Designing a minibinder against holo-[acyl-carrier-protein] synthase

The target is holo-[acyl-carrier-protein] synthase from candidate division TM6 bacterium RIFCSPHIGHO2_12_FULL_32_22.

Target sequence: MQIKIGCDLVNIERFKKSLENGGNLFLEKIFSPEELKNRNKIESLAGLFAAKEATFKALDITTDNWLNIRILKQKSGKPYLILDSIDLNFEYSCDISISHDGIYALAFVTFLIRE

Starting binder sequence: GNEDSLSLEELVEQLEEKFERHVEEIERKLEANGDGSDEAAALAAIGRIARRLFPVLVRLVRREFRRQQR

Folding the sequences together gives this model.
Amino acid sequence: MQIKIGCDLVNIERFKKSLENGGNLFLEKIFSPEELKNRNKIESLAGLFAAKEATFKALDITTDNWLNIRILKQKSGKPYLILDSIDLNFEYSCDISISHDGIYALAFVTFLIRE
Amino acid sequence: GNEDSLSLEELVEQLEEKFERHVEEIERKLEANGDGSDEAAALAAIGRIARRLFPVLVRLVRREFRRQQR
């Protein structure tokens, strides 16, 4: 069993400015409509952005895959990962942990991989 | 390399080492690219978040280890 971790820190105020500057085009490049459905707060969107960045780092994949990485919520509110059109050729379990404090959001994405 | 069959203790040790390295890397990048008084607040926030998240990650590793034991 192998462990891969990615993490990313997002300044929520800088993220808010990026959203204001890019508008809906920015949102639509990064987030699917399904991901946006339950996330209206800037802290939540910044956390989701951090989680996608952390996923890119954990899997060592390019940032052209924003919409191919979907992070949705279970009924409990727990985040989970769906990879579209990304073939990893291994079985895995994934945990996504997102939190914020002050103006910073941090995400950790952990993959437990069977070799 | 590692052996194919790690104990739960070895997996938790690997998780701890990788987690600490990632937190330290974020802190280093923040310090290197910091441009104001916000650095201390950012470092404190990272510390609080990391302390909150590590036990969650340990529980994940324990759960997956037991699932693979059948």

All structures and binding outcomes here are computed predictions, not experimental measurements.

1. Problem: Binder Ala45 touches target Asp101, and binder Ile49 lies against target Ser99, His100, Asp101 and Leu106. Binder Ser7 and Gln69 make no lasting contact. Do S7Q, A45S, I49M and Q69N together weaken or strengthen binding? Solution: They greatly strengthen predicted binding, and this mutant becomes the parent sequence. Ser45 hydrogen-bonds to target Asp101, and the flexible Met49 also reaches target Tyr104. These two probably drive the gain, though neither is tested alone.

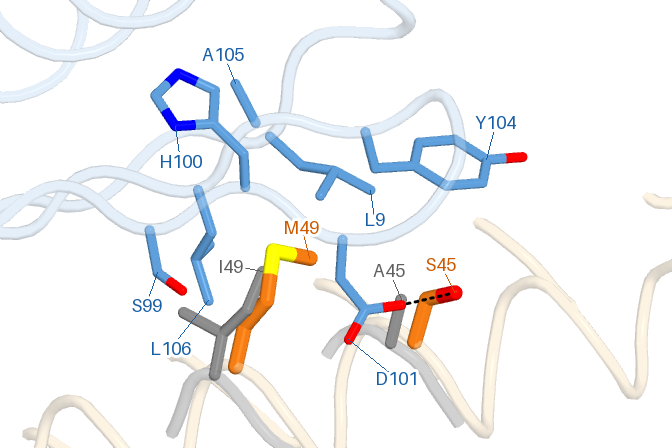
I49M and A45S near target Asp101 and Tyr104, with old side chains gray, new ones orange and target residues blue. These views use one predicted model apiece and draw its polar contacts as dashes; the discussion ignores those that don't recur across predictions.

2. Problem: Binder Glu64 hydrogen-bonds to target Ser93 and touches Leu112. Is E64R expected to increase affinity? Solution: No; little change is expected, and the parent sequence stays. Arg64 forms a salt bridge with target Asp95 and a hydrogen bond to the Cys94 backbone, but repulsion from target Lys78 may cancel the benefit.

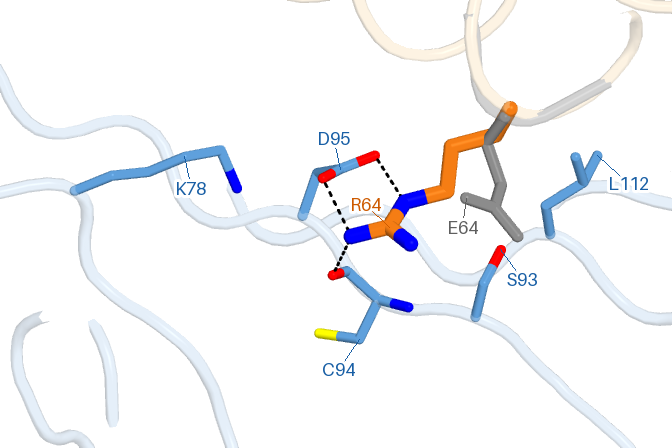
E64R near target Lys78, Ser93 and Asp95.

3. Problem: Binder Glu64 again starts against target Ser93 and Leu112. What happens to binding in the E64Y mutant? Solution: It is predicted to go down, so Glu64 stays. Tyrosine touches both residues but loses the hydrogen bond. Since glutamate and arginine each make polar bonds here, packing alone seems insufficient.

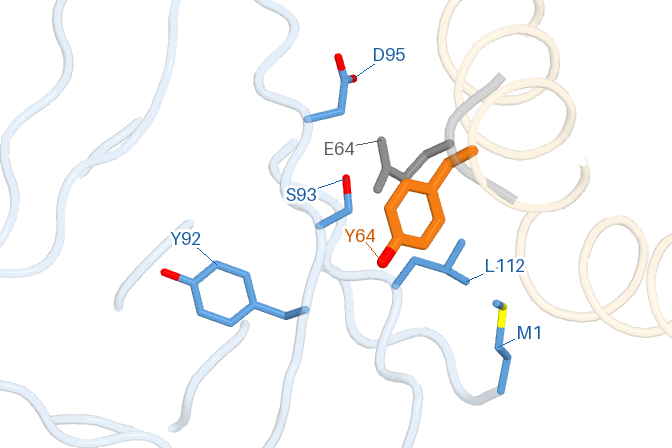
E64Y near target Ser93 and Leu112.

4. Problem: Binder Leu53 rests on target Ser97, Ser99 and Leu106. What is the expected outcome of L53V? Solution: Improved binding is predicted, and the replacement is kept. Val53 contacts target Ser97 and Phe108, while binder Leu57 gains target Ser97 and Thr110. The shorter side chain may let the helix settle closer to the target's strands.

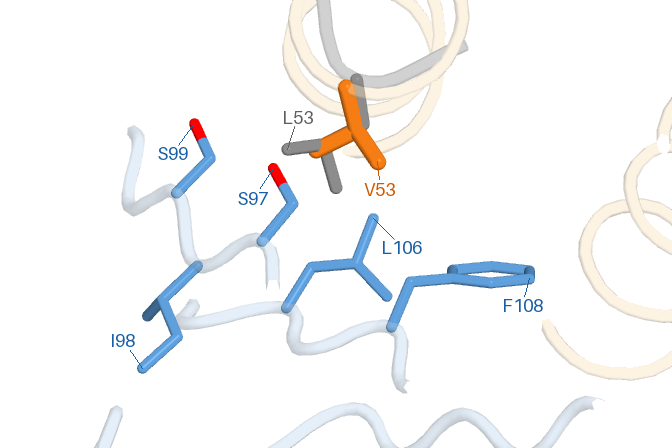
L53V near target Ser97, Leu106 and Phe108.

5. Problem: Binder His22, in the first helix, touches target Ile5, Cys7 and Phe108. Evaluate H22L: better binder, worse binder, or equivalent? Solution: A worse binder is predicted, so His22 stays. Leucine keeps those contacts and adds target Gly6, so local packing does not explain the drop. Lost hydrogen bonds from binder loop residues Asp35 and Ser37 to target Tyr104 may contribute.

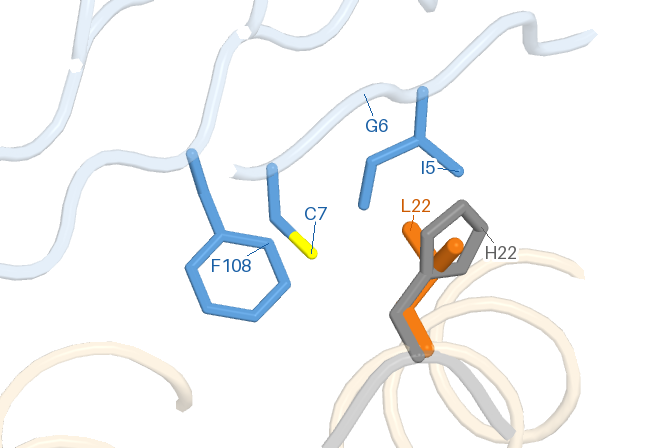
H22L near target Ile5, Gly6, Cys7 and Phe108.

6. Problem: Binder Arg52 bonds with target Ser99, His100 and Asp101; binder Leu57 covers target Ser97, Phe108 and Thr110; binder Gln68 meets target Met1, Ser93 and Arg114. Do R52W, L57M and Q68G weaken or strengthen binding? Solution: They greatly weaken predicted binding and are dropped. Trp52 loses arginine's hydrogen bonds and salt bridge, Met57 shifts toward target Ile5, and Gly68 only grazes target Arg114. Any of these could contribute.

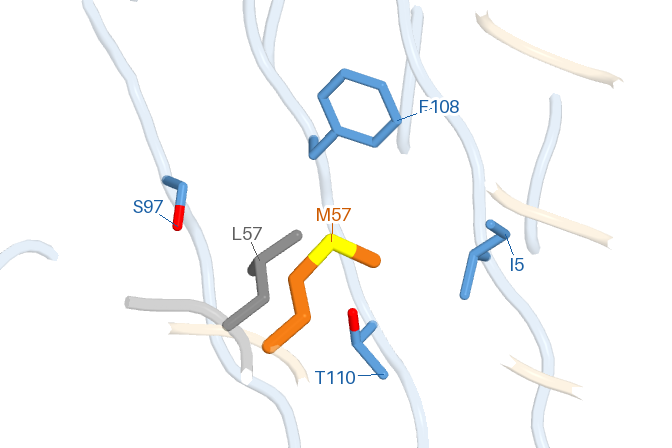
L57M near target Ile5, Ser97, Phe108 and Thr110.

7. Problem: Binder Leu15, Phe19 and Val56 touch target Ile5, Phe108 and Ser97 respectively, and binder Arg48 salt-bridges to target Asp101. Are L15M, F19Y, R48Q and V56G expected to increase affinity? Solution: No; a large decrease is expected, and the parent sequence stays. No reliable bound arrangement emerges, so the new contacts are unknown. Losing arginine's charge and putting a flexible glycine in a helix are plausible causes.

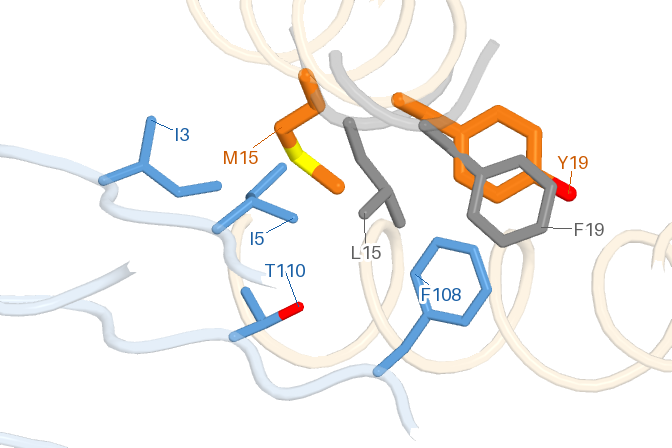
L15M and F19Y near target Ile5 and Phe108.

8. Problem: Binder Phe19 touches target Phe108, binder Ser45 and Arg52 both bond with target Asp101, and binder Glu64 meets target Ser93 and Leu112. What happens to binding with F19I, S45A, R52F and E64S? Solution: It is predicted to fall sharply, and none is kept. The mutant cannot be placed on the target with confidence. Removing two polar partners of Asp101 may matter, but the effects cannot be separated.

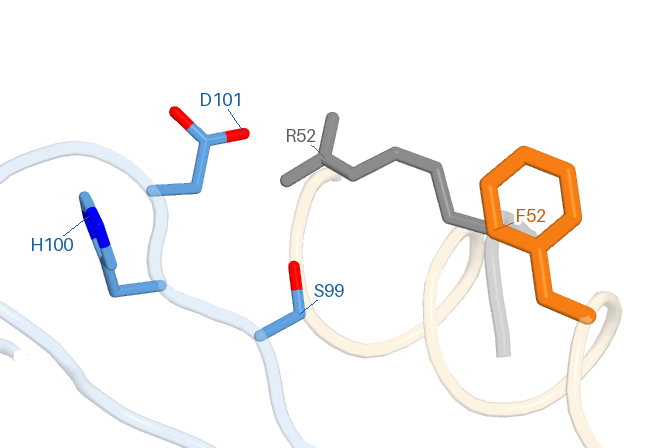
R52F near target Ser99, His100 and Asp101.

9. Problem: Binder Ile26 sits against target Cys7 and Leu9. What is the expected outcome of I26K? Solution: Essentially unchanged binding is predicted, and the parent sequence stays. Lysine keeps both contacts, probably through its hydrocarbon stem, although its charge lies near the like-charged target Lys57.

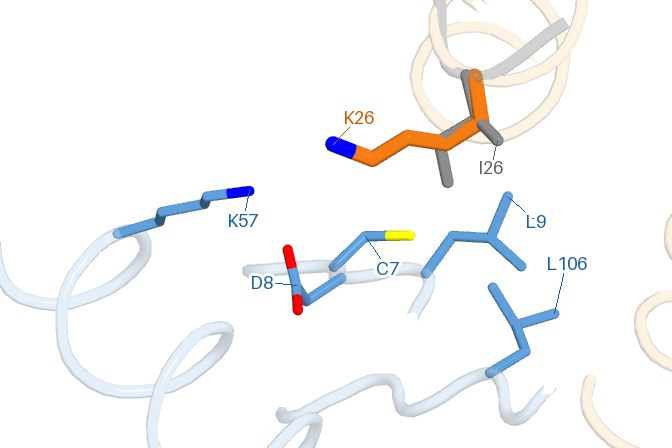
I26K near target Cys7, Leu9 and Lys57.

10. Problem: Binder Gln68 touches target Met1 and Arg114 and hydrogen-bonds to Ser93. Evaluate Q68M: better, worse, or equivalent? Solution: A better binder is predicted, and it becomes the parent sequence. Met68 nestles among target Met1, Glu91, Tyr92 and Leu112, and its backbone hydrogen-bonds to target Arg114. Broader nonpolar packing apparently outweighs the lost bond to Ser93.

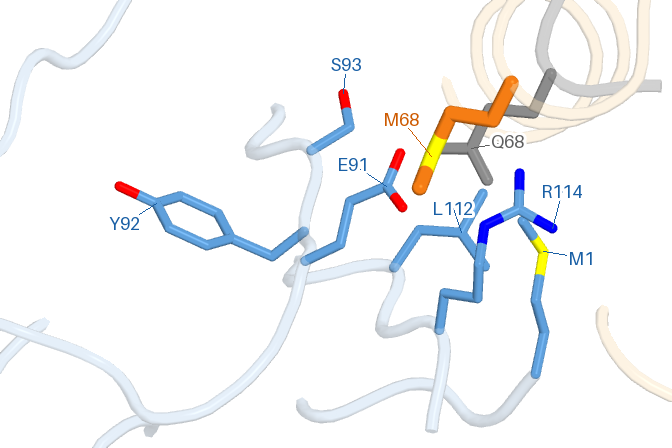
Q68M near target Met1, Glu91, Tyr92 and Leu112.

11. Problem: Binder Leu11 contacts target Met1, Gln2 and Leu112, and binder Ile26 contacts target Cys7 and Leu9. Binder Ser45 bonds to target Asp101, while binder Arg52 now only brushes target Ser99 and His100. Do L11F, I26E, S45N and R52Y weaken or strengthen binding? Solution: They greatly weaken predicted binding and are discarded. With no dependable model of this complex, the cause is uncertain; crowding, or a carboxylate beside nonpolar target Leu9, could be responsible.

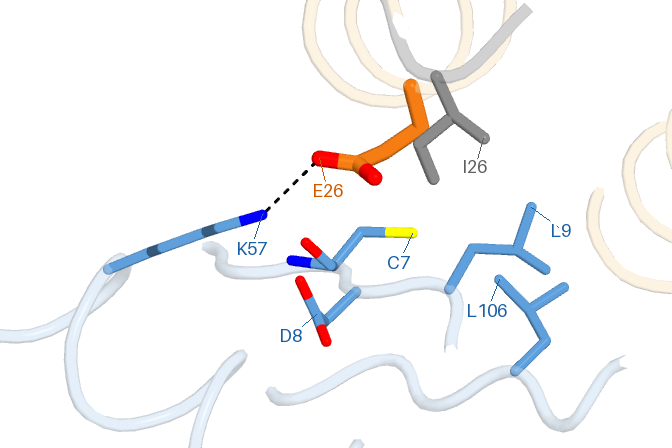
I26E near target Cys7, Asp8, Leu9 and Lys57.

12. Problem: Binder Val56 rests on target Ser97. Is V56I expected to increase affinity? Solution: No; a decrease is expected, so Val56 stays. Although larger, isoleucine hardly contacts Ser97, suggesting that its shape fits this spot less well.

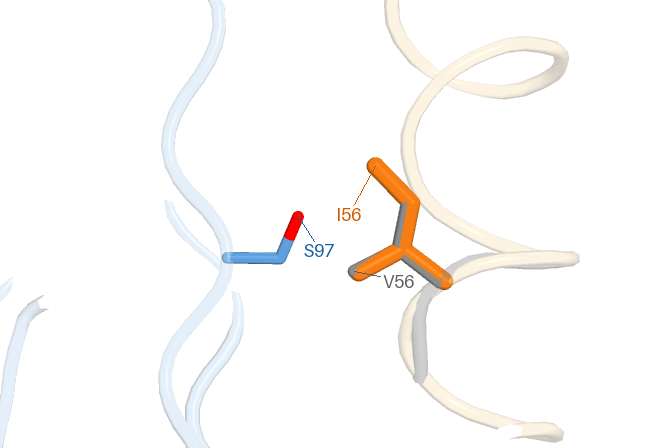
V56I near target Ser97.

13. Problem: Binder Ala50 grazes target Leu106, binder Leu57 covers target Ser97, Phe108 and Thr110, binder Val61 touches target Ile3, and binder Met68 lies around target Tyr92. What happens to binding with A50M, L57I, V61I and M68F? Solution: It is predicted to drop steeply, and the parent sequence stays. Met50 finds no stable partner, Ile57 keeps its contacts, Ile61 moves to target Thr110, and Phe68 occupies much the same patch. Binder Leu15 and Lys18 lose target Ile3, hinting that the added bulk displaces the first helix.

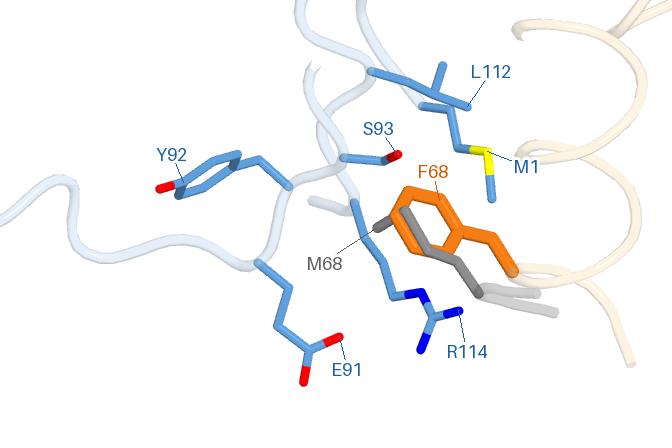
M68F near target Met1, Tyr92, Leu112 and Arg114.

14. Problem: Binder Ile26 touches target Cys7 and Leu9, binder Asn33 has no regular partner, and binder Leu60 lies on target Asp95. What is the expected outcome of I26K, N33E and L60Q? Solution: Improved binding is predicted, and all three enter the parent sequence. Lys26 packs as isoleucine did, Glu33 remains free of the target, and Gln60 keeps Asp95 while hydrogen-bonding to the backbone of target Ile96. Since I26K alone was neutral earlier, that bond is a plausible cause, though L60Q is not isolated.

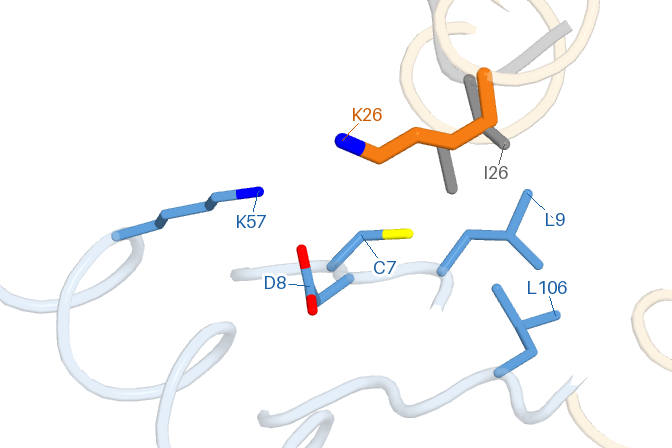
I26K near target Cys7, Leu9 and Lys57.

15. Problem: Binder Gly47 makes no persistent target contact. Evaluate G47D: better, worse, or equivalent? Solution: About equivalent in predicted binding, so Gly47 stays. Aspartate also finds no partner, probably because this position lies outside the interface.

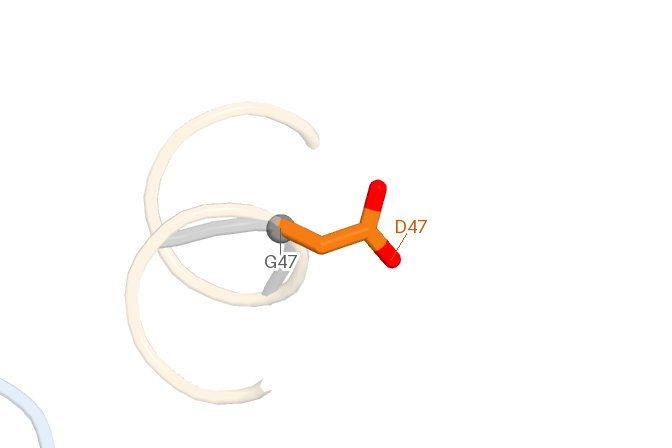
G47D, with no target residue close enough to draw.

16. Problem: Binder Ala42 touches target Tyr104. Does A42G weaken or strengthen binding? Solution: Neither; predicted binding is steady, and Ala42 stays. Glycine only skims Tyr104 and binder Ser37 loses its hydrogen bond to it, but binder Leu30 gains contact there, perhaps compensating.

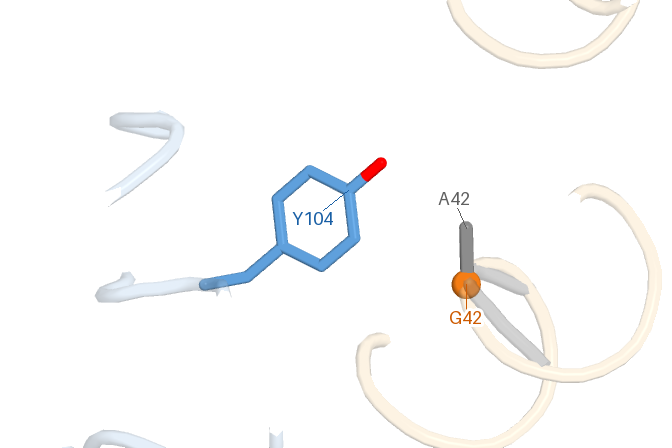
A42G near target Tyr104.

17. Problem: Binder Met49 spans target Ser99 to Asp101 and Tyr104 to Leu106. Is M49L expected to increase affinity? Solution: No; a decrease is expected, so Met49 stays. Leucine misses target Ala105, and the binder's loop loses its hydrogen bonds to target Asn11 and Tyr104. Unbranched methionine seems to fit best, consistent with the narrower reach of the original isoleucine.

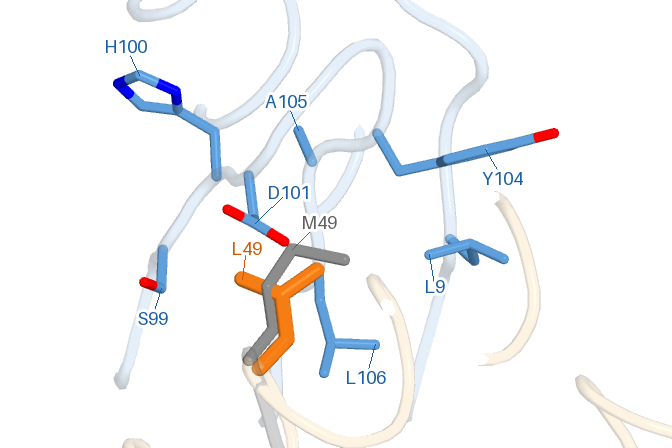
M49L near target Asp101, Tyr104, Ala105 and Leu106.

The best design is mutant 14, predicted to bind far better than the start. It carries S7Q, I26K, N33E, A45S, I49M, L53V, L60Q, Q68M and Q69N.

Final binder sequence: GNEDSLQLEELVEQLEEKFERHVEEKERKLEAEGDGSDEAAALASIGRMARRVFPVLVRQVRREFRRMNR

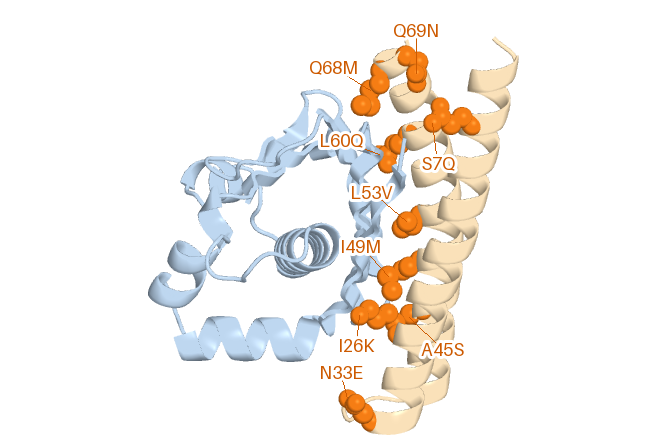
The final complex, with the target pale blue, the binder pale orange and side chains that differ from the start as orange spheres.

The predictions favor two helices laid across the target's strands. Binder Leu11, Leu15, Phe19, His22 and Leu57 cover a largely nonpolar surface including target Ile3, Ile5 and Phe108. Single replacements in the binder support histidine at 22, flexible methionine at 49 and 68, and compact valine at 53 and 56.

Around this core, the predictions favor polar partners: binder Ser45 and Arg48 for target Asp101, binder Arg52 for target Ser99, binder Asp35 and Ser37 for target Tyr104, and binder Gln60 for the target's Ile96 backbone, though none is tested alone. Binder position 64 accepts glutamate or arginine, and 26 accepts isoleucine or lysine. The predictions disfavor leucine at 22 or 49, isoleucine at 56, tyrosine at 64, and combinations that strip polar bonds or add bulk at several positions at once.